Engineer: The target is a SnoaL-like domain-containing protein from Thermoplasmatales, possibly a single domain of it: MAFDREFFQRKFMEGWNNHETEELLELYSEDMVYKHQGEEPRIVRGKKQFKLYLKGLWNSIPDFEFKLLRTGWDGNTGFGEWIGKGTFQGQRYGHNKVAEPKIIEYEGVDVLILDSNSLIKEERAYYNMLDVIRQLQ

The starting nanobody is: EVQLVESGGGLVQAGGSLGLSCSASGLTFSIYFMGWYRQAPGKQREFVARIVKNGATIYADTVKGRFTISRDNAKNTVYLQMNSLKPEDTAVYYCSSERQLEPPYWGQGTLVTVSS

A model of the two together, with the target as the first chain:
Amino acid sequence: MAFDREFFQRKFMEGWNNHETEELLELYSEDMVYKHQGEEPRIVRGKKQFKLYLKGLWNSIPDFEFKLLRTGWDGNTGFGEWIGKGTFQGQRYGHNKVAEPKIIEYEGVDVLILDSNSLIKEERAYYNMLDVIRQLQ
Amino acid sequence: EVQLVESGGGLVQAGGSLGLSCSASGLTFSIYFMGWYRQAPGKQREFVARIVKNGATIYADTVKGRFTISRDNAKNTVYLQMNSLKPEDTAVYYCSSERQLEPPYWGQGTLVTVSS
Repeated sequence: MAFDREFFQRKFMEGWNNHETEELLELYSEDMVYKHQGEEPRIVRGKKQFKLYLKGLWNSIPDFEFKLLRTGWDGNTGFGEWIGKGTFQGQRYGHNKVAEPKIIEYEGVDVLILDSNSLIKEERAYYNMLDVIRQLQ
Repeated sequence: EVQLVESGGGLVQAGGSLGLSCSASGLTFSIYFMGWYRQAPGKQREFVARIVKNGATIYADTVKGRFTISRDNAKNTVYLQMNSLKPEDTAVYYCSSERQLEPPYWGQGTLVTVSS
């Protein structure tokens, strides 16, 4: 059966935007790797670590959602330019703890590499963390 | 058609408590953030509280510790419990349903007056 790119993109957006962790995780292979630009560790390996990463993200930005601006595919590699927005409430210790919740908005690109079963085996999120830090002051 | 209907507003003495509710229809309630905003005469509308789909909450610093937002997805209803009310809390309170990067839906508002 042919891979339905629009269906995949919709399920990806729904999983991330509705914060439906178990449904989102179904799009990933068990040995997936997620690379991001945030706090260490910047490489998340496997669904168990990714689930913990997502819980940490949702705790820090409980209302985070994004929109895909442009998408493209080169074989089994997908590219999605996005804009995201949410309210950071500083759940983590240190610089990221702020006195009042702050609205942040930022752009990025994710690269999604699928395996032969059309599951995400690697995702790379690229964005400028300095832009986010400046909004948090 | 999306409709948000606030109720529970009224006159209350400073130090008192008041509970607001907002009934929603015409949307898939469980996937929306629900929120409360307020607007005092001559002021801009300001954020009060938001509750996301999974129950996590966000509060403006001016109400933190005094106000509690909650939701009942089975009843398509969001609540704002307001305790330790101050005259500065006097405003028209608006319910909202929201998704990021989309315009919110708004209720018509309910007036809360806190007297000295």

Analyst: All structures and binding effects here are predictions, not measurements, and may be mistaken.

Engineer: Numbering each chain sequentially, the first candidate has V52L, T57V and R99G. In the binder's CDR2, Val52 rests on target Pro62 and Asp63, and Thr57 grazes Gln89. CDR3's Arg99 bonds to target Asn18 and Glu65.

Analyst: It is far inferior by the score, with no reliable pose. Losing arginine's hydrogen bond and salt bridge may contribute, but the mutations can't be separated.

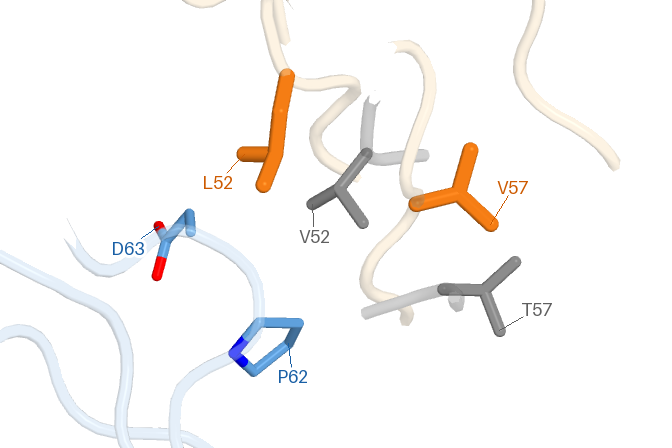
V52L and T57V by target Pro62 and Asp63, with old side chains gray, new ones orange and target residues blue. Here and below, any dashes link polar atoms that lie close in one sampled model; the text follows the consensus of the predictions, so the two can differ.

Engineer: What about V52M and T57S, at those same CDR2 contacts?

Analyst: By the score, far inferior, and its placement is uncertain. Methionine, like leucine, may be too long for position 52.

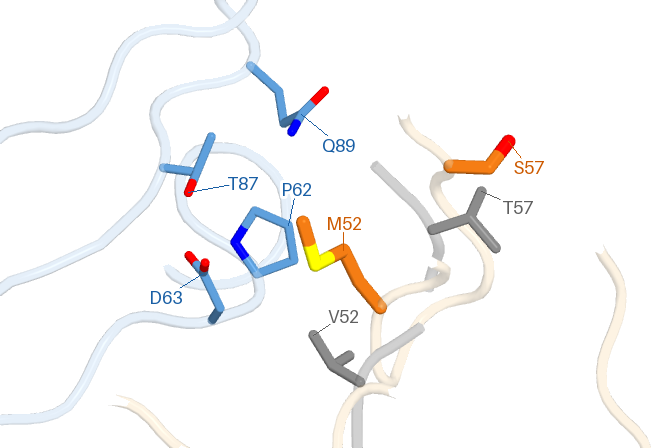
V52M and T57S with target Pro62, Asp63, Thr87 and Gln89.

Engineer: And K53Y with A56W? In CDR2, Lys53 lies against target Asn18, and Ala56 brushes Pro62.

Analyst: This pair is much inferior by the score. No convincing complex emerges; perhaps the large rings crowd the loop.

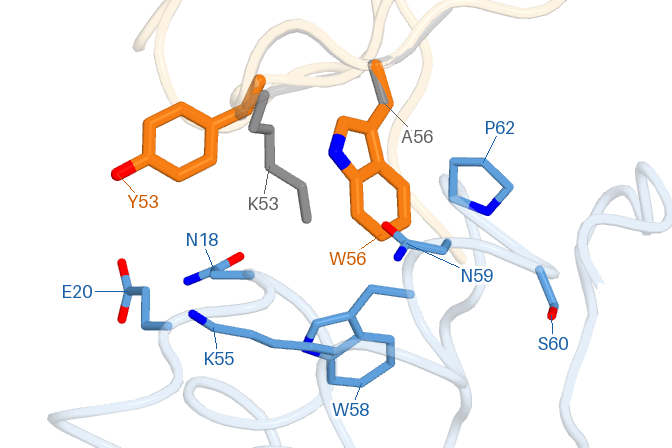
K53Y and A56W laid onto the earlier pose, near target Asn18 and Pro62.

Engineer: Suppose A56W comes with F33Y instead? CDR1's Phe33 sits against target Asp63 and Glu65.

Analyst: The score rates it far inferior, without a dependable pose. Tryptophan is a shared suspect, though tyrosine's added hydroxyl might also fit poorly.

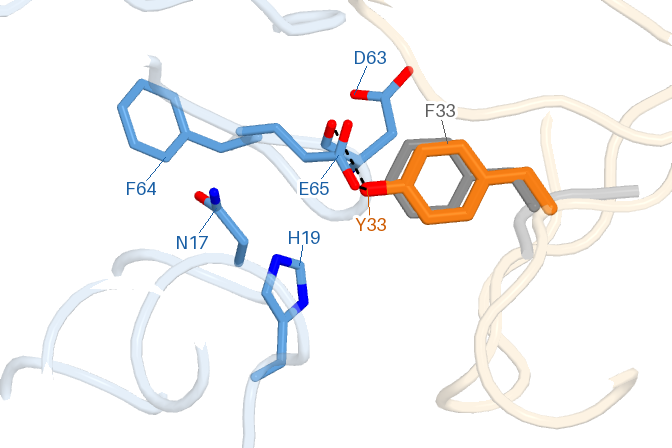
F33Y beside target Asp63 and Glu65.

Engineer: Now Q100M and L101Y, in CDR3. Gln100 hydrogen-bonds to target Asp63 and the Glu65 backbone, and touches Lys85. Leu101 covers target Phe66, Lys67, Ile83 and Lys85, with a backbone bond to Lys67.

Analyst: This candidate is superior by the score and becomes the working design. Met100 gives up the Asp63 hydrogen bonds, keeps the other contacts and reaches target Gly86. Tyr101 loses the Lys67 backbone bond but hydrogen-bonds to target Glu105 and the Gly84 and Lys85 backbone. Binder Ala56 also settles against Pro62. Broader coverage of the target's strands may explain the gain, though neither mutation is isolated.

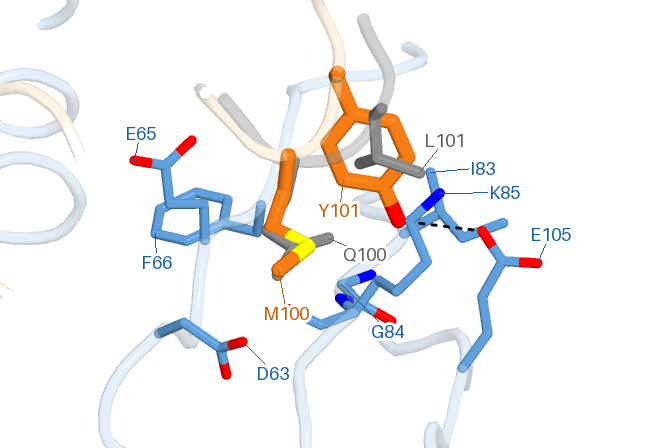
Q100M and L101Y among target Asp63, Glu65, Phe66, Lys85 and Glu105.

Engineer: From there, what do F33H, V52T and Y101L do? Phe33 meets target Asp63 and Glu65, Val52 meets Pro62 and Asp63, and Tyr101 makes those new hydrogen bonds.

Analyst: They make it far superior by the score, so this is now the working design, retaining Met100. His33 stays on Asp63 and hydrogen-bonds to Glu65, while Thr52 keeps valine's contacts. Leu101 touches Phe66, Lys67 and Lys85 without tyrosine's bonds. Binder Lys53 and Asn54 gain hydrogen bonds to target Asn17 and Asn18. Lost are the Lys53 salt bridge to target Glu20, the Thr57 backbone bond to Gln89, and Ala56's packing. Compact polar residues plausibly suit this acidic patch, but the credit belongs to the trio.

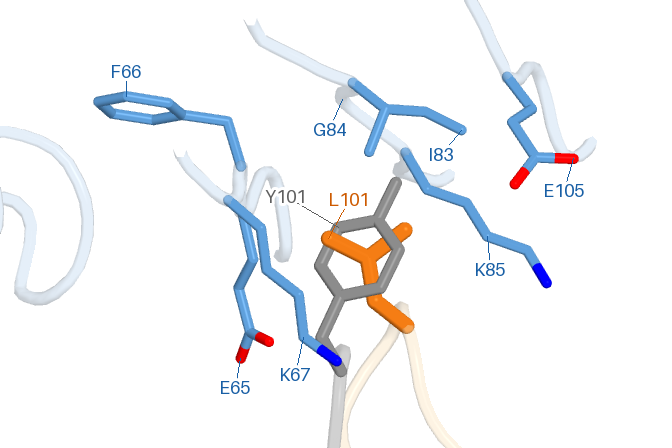
Y101L with target Phe66, Lys67, Ile83, Lys85 and Glu105.

Engineer: Next are Y59T, R99I and M100R. Binder Tyr59 skims target Pro101, and Arg99 now only grazes Glu65. Met100 spans target Asp63, Glu65, Lys85 and Gly86, with backbone bonds to Glu65 and Lys85.

Analyst: Against the working design, it is far inferior by the score, with no trustworthy pose. Arg100 could conflict with target Lys85 despite the nearby acids.

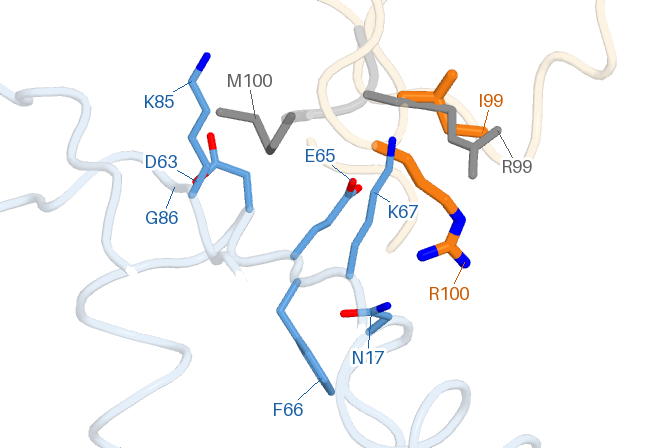
M100R and R99I laid onto the earlier pose, near target Asp63, Glu65 and Lys85.

Engineer: How about I58G and L101A? CDR2's Ile58 contacts target Pro62, Thr87 and Pro101, while Leu101 contacts Phe66, Lys67 and Lys85.

Analyst: The result is greatly inferior by the score and finds no clear position. Both mutations strip away nonpolar surface, probably weakening the modelled packing.

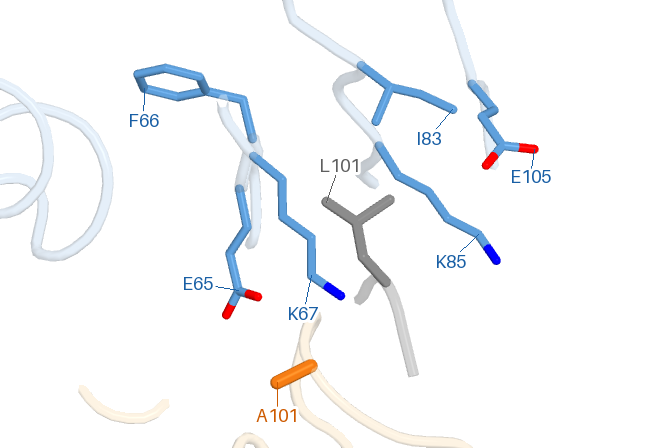
L101A laid onto the earlier pose, beside target Phe66, Lys67 and Lys85.

Engineer: What if those positions take I58V and L101D, plus E102D? Binder Glu102 has no consistent target contact.

Analyst: That is far inferior by the score, and the pose is unresolved. Even with lysines nearby, aspartate may be a poor substitute for leucine against target Phe66.

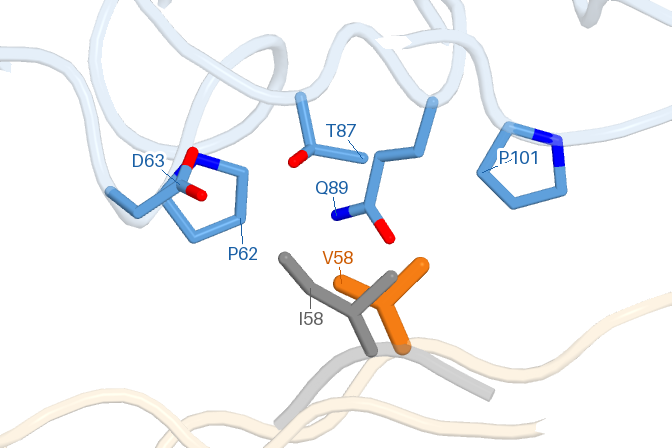
I58V near target Pro62, Thr87 and Pro101.

Engineer: Consider A56Y, Y59D and L101I. Ala56 and Tyr59 just reach target Pro62 and Pro101, respectively, and Leu101 lies on the Phe66 patch.

Analyst: By the score it is much inferior, lacking a credible pose. Isoleucine keeps leucine's nonpolar character but branches earlier; that could matter, as could another bulky residue at 56.

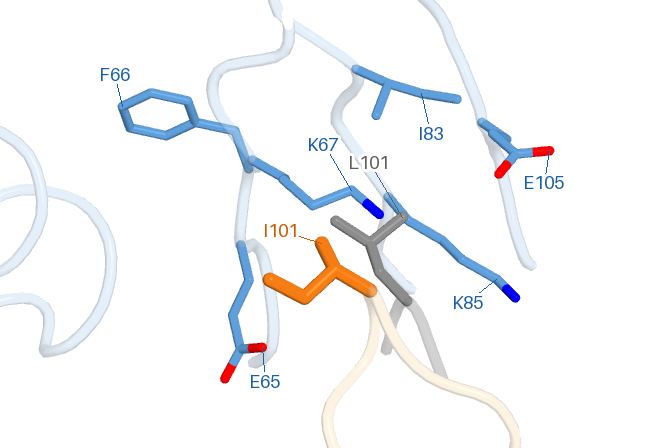
L101I with target Phe66, Lys67 and Lys85.

Engineer: And K53H, I58L and M100Y? Lys53 hydrogen-bonds to target Asn17 and Asn18, Ile58 touches both prolines, and Met100 lies between Asp63 and Lys85.

Analyst: The candidate comes out far inferior by the score, with uncertain docking. Histidine may lack lysine's reach, and tyrosine lacks methionine's flexibility.

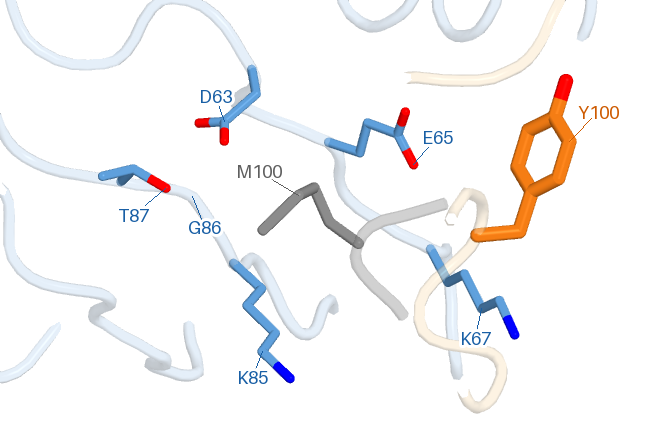
M100Y laid onto the earlier pose, near target Asp63, Glu65 and Lys85.

Engineer: What of I58V, R99Y and M100V? Ile58 and Met100 have those same contacts, and Arg99 is at the edge of target Glu65.

Analyst: Far inferior by the score, and no pose stands out. The shorter valines might leave gaps against the target.

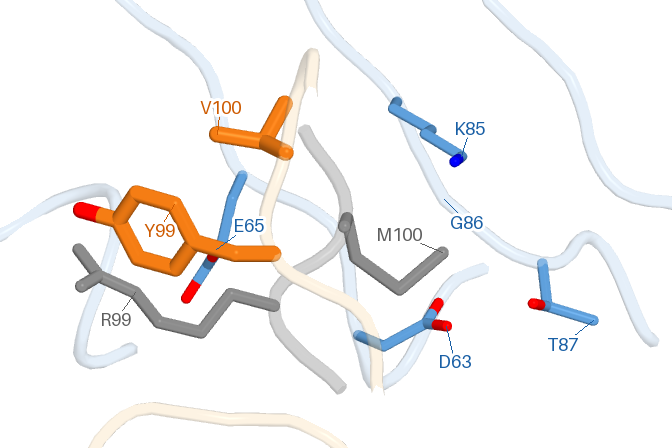
M100V and R99Y by target Asp63, Glu65 and Lys85.

Engineer: Take N54W with Y59D. CDR2's Asn54 hydrogen-bonds to the backbone of target Asn18, and Tyr59 brushes Pro101.

Analyst: The score puts it far inferior, with no firm placement. Tryptophan probably can't reproduce that bond, though Asp59 could also hurt by adding negative charge in the vicinity of target Glu100.

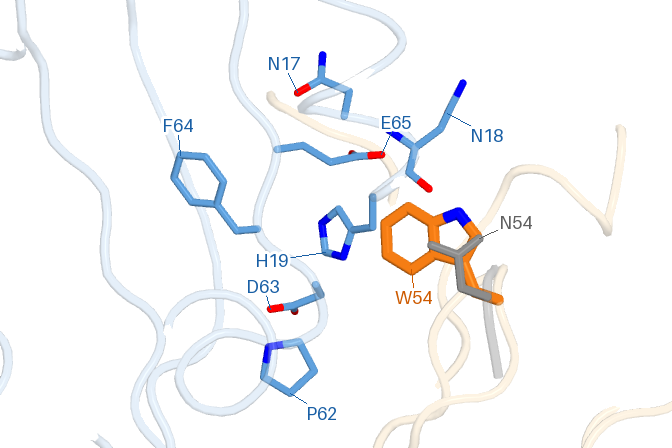
N54W near target Asn17, Asn18 and His19.

Engineer: How do H33Y, A56M and M100Y fare? His33 bonds to target Glu65, Ala56 grazes Pro62, and Met100 lies along the strands.

Analyst: Together they are greatly inferior by the score, and the complex is poorly defined. Each adds bulk, so crowding is plausible.

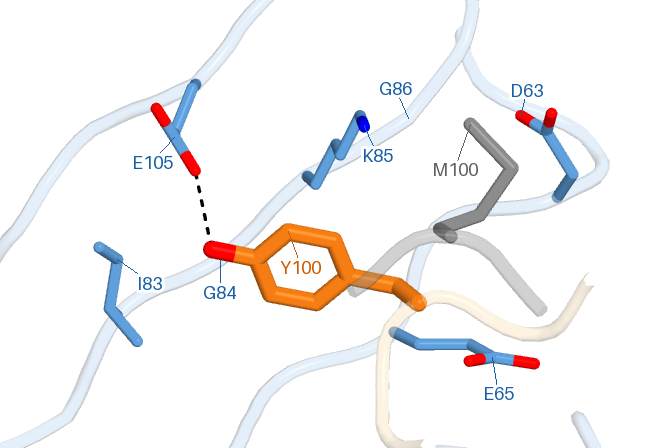
M100Y with target Asp63, Glu65 and Lys85.

Engineer: And H33Q, T52V and M100L? All three current residues touch target Asp63, with His33 and Met100 also bonding to Glu65.

Analyst: This one is far inferior by the score, without a reliable pose. The substitutions are mild, and Val52 appears in earlier working designs, so the contacts don't explain the size of the drop.

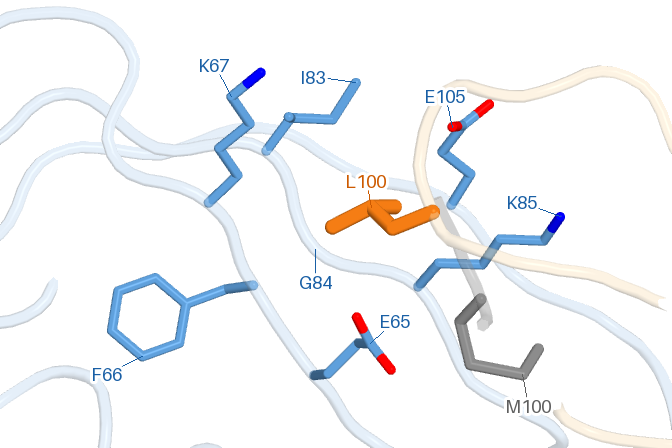
M100L near target Glu65, Phe66 and Lys85.

Engineer: What about K53A with M100Y? Lys53 holds target Asn17 and Asn18, and Met100 stretches from Asp63 to Gly86.

Analyst: It is much inferior by the score, though a pose is predicted. Ala53 makes no lasting contact, Tyr100 keeps only the backbone bond to Glu65, and His33 loses its Glu65 bond. Binder Arg99 now bonds to target Asn17 and Asn18, and binder Glu98 pairs with target Lys85, but these apparently don't compensate.

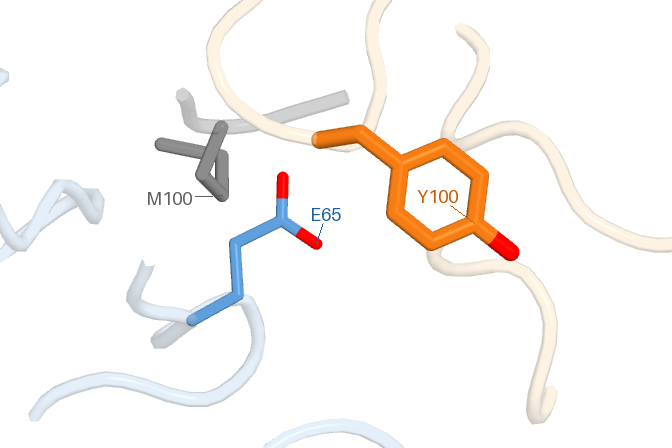
M100Y beside target Glu65, with the old binder laid onto the new pose.

Engineer: Which design is best overall?

Analyst: The one carrying F33H, V52T and Q100M, with Leu101 restored. It is far superior to the start by the score, and its predicted interface is moderately confident: EVQLVESGGGLVQAGGSLGLSCSASGLTFSIYHMGWYRQAPGKQREFVARITKNGATIYADTVKGRFTISRDNAKNTVYLQMNSLKPEDTAVYYCSSERMLEPPYWGQGTLVTVSS

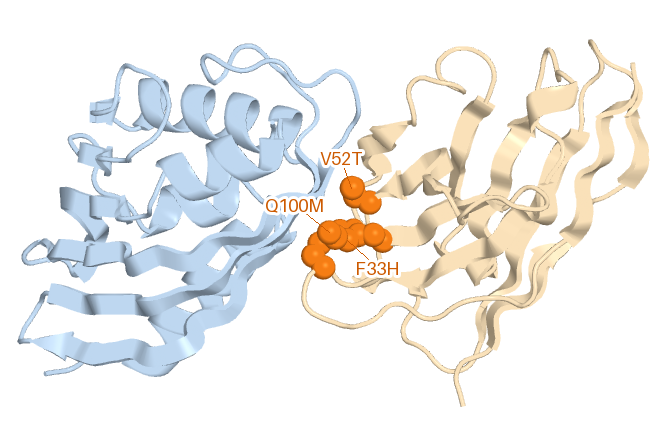
The whole final complex, target pale blue and binder pale orange, with side chains that differ from the start as orange spheres.

Engineer: So what does this target want from a binder?

Analyst: The predictions favor polar partners around target Asp63 and Glu65: histidine at binder position 33, compact threonine at 52, and the unchanged Arg50, which forms a salt bridge with Asp63 and a hydrogen bond to Thr87. Binder Lys53 and Asn54 supply hydrogen bonds at target Asn17 and Asn18.

They also favor nonpolar side chains of particular shapes: Ile58 against the target's prolines, flexible Met100 along the strands with its backbone bonding to Glu65 and Lys85, and Leu101 over Phe66 and the neighboring lysines, where tyrosine is also accommodated. Binder Asp61 sits near the like-charged target Glu100, a possible liability that no candidate addresses.

The predictions disfavor longer residues at 52, bulk at 56, tyrosine at 33 or 100, and shrinking 58 or 101. Every candidate changes several residues, so these preferences are inferred from combinations.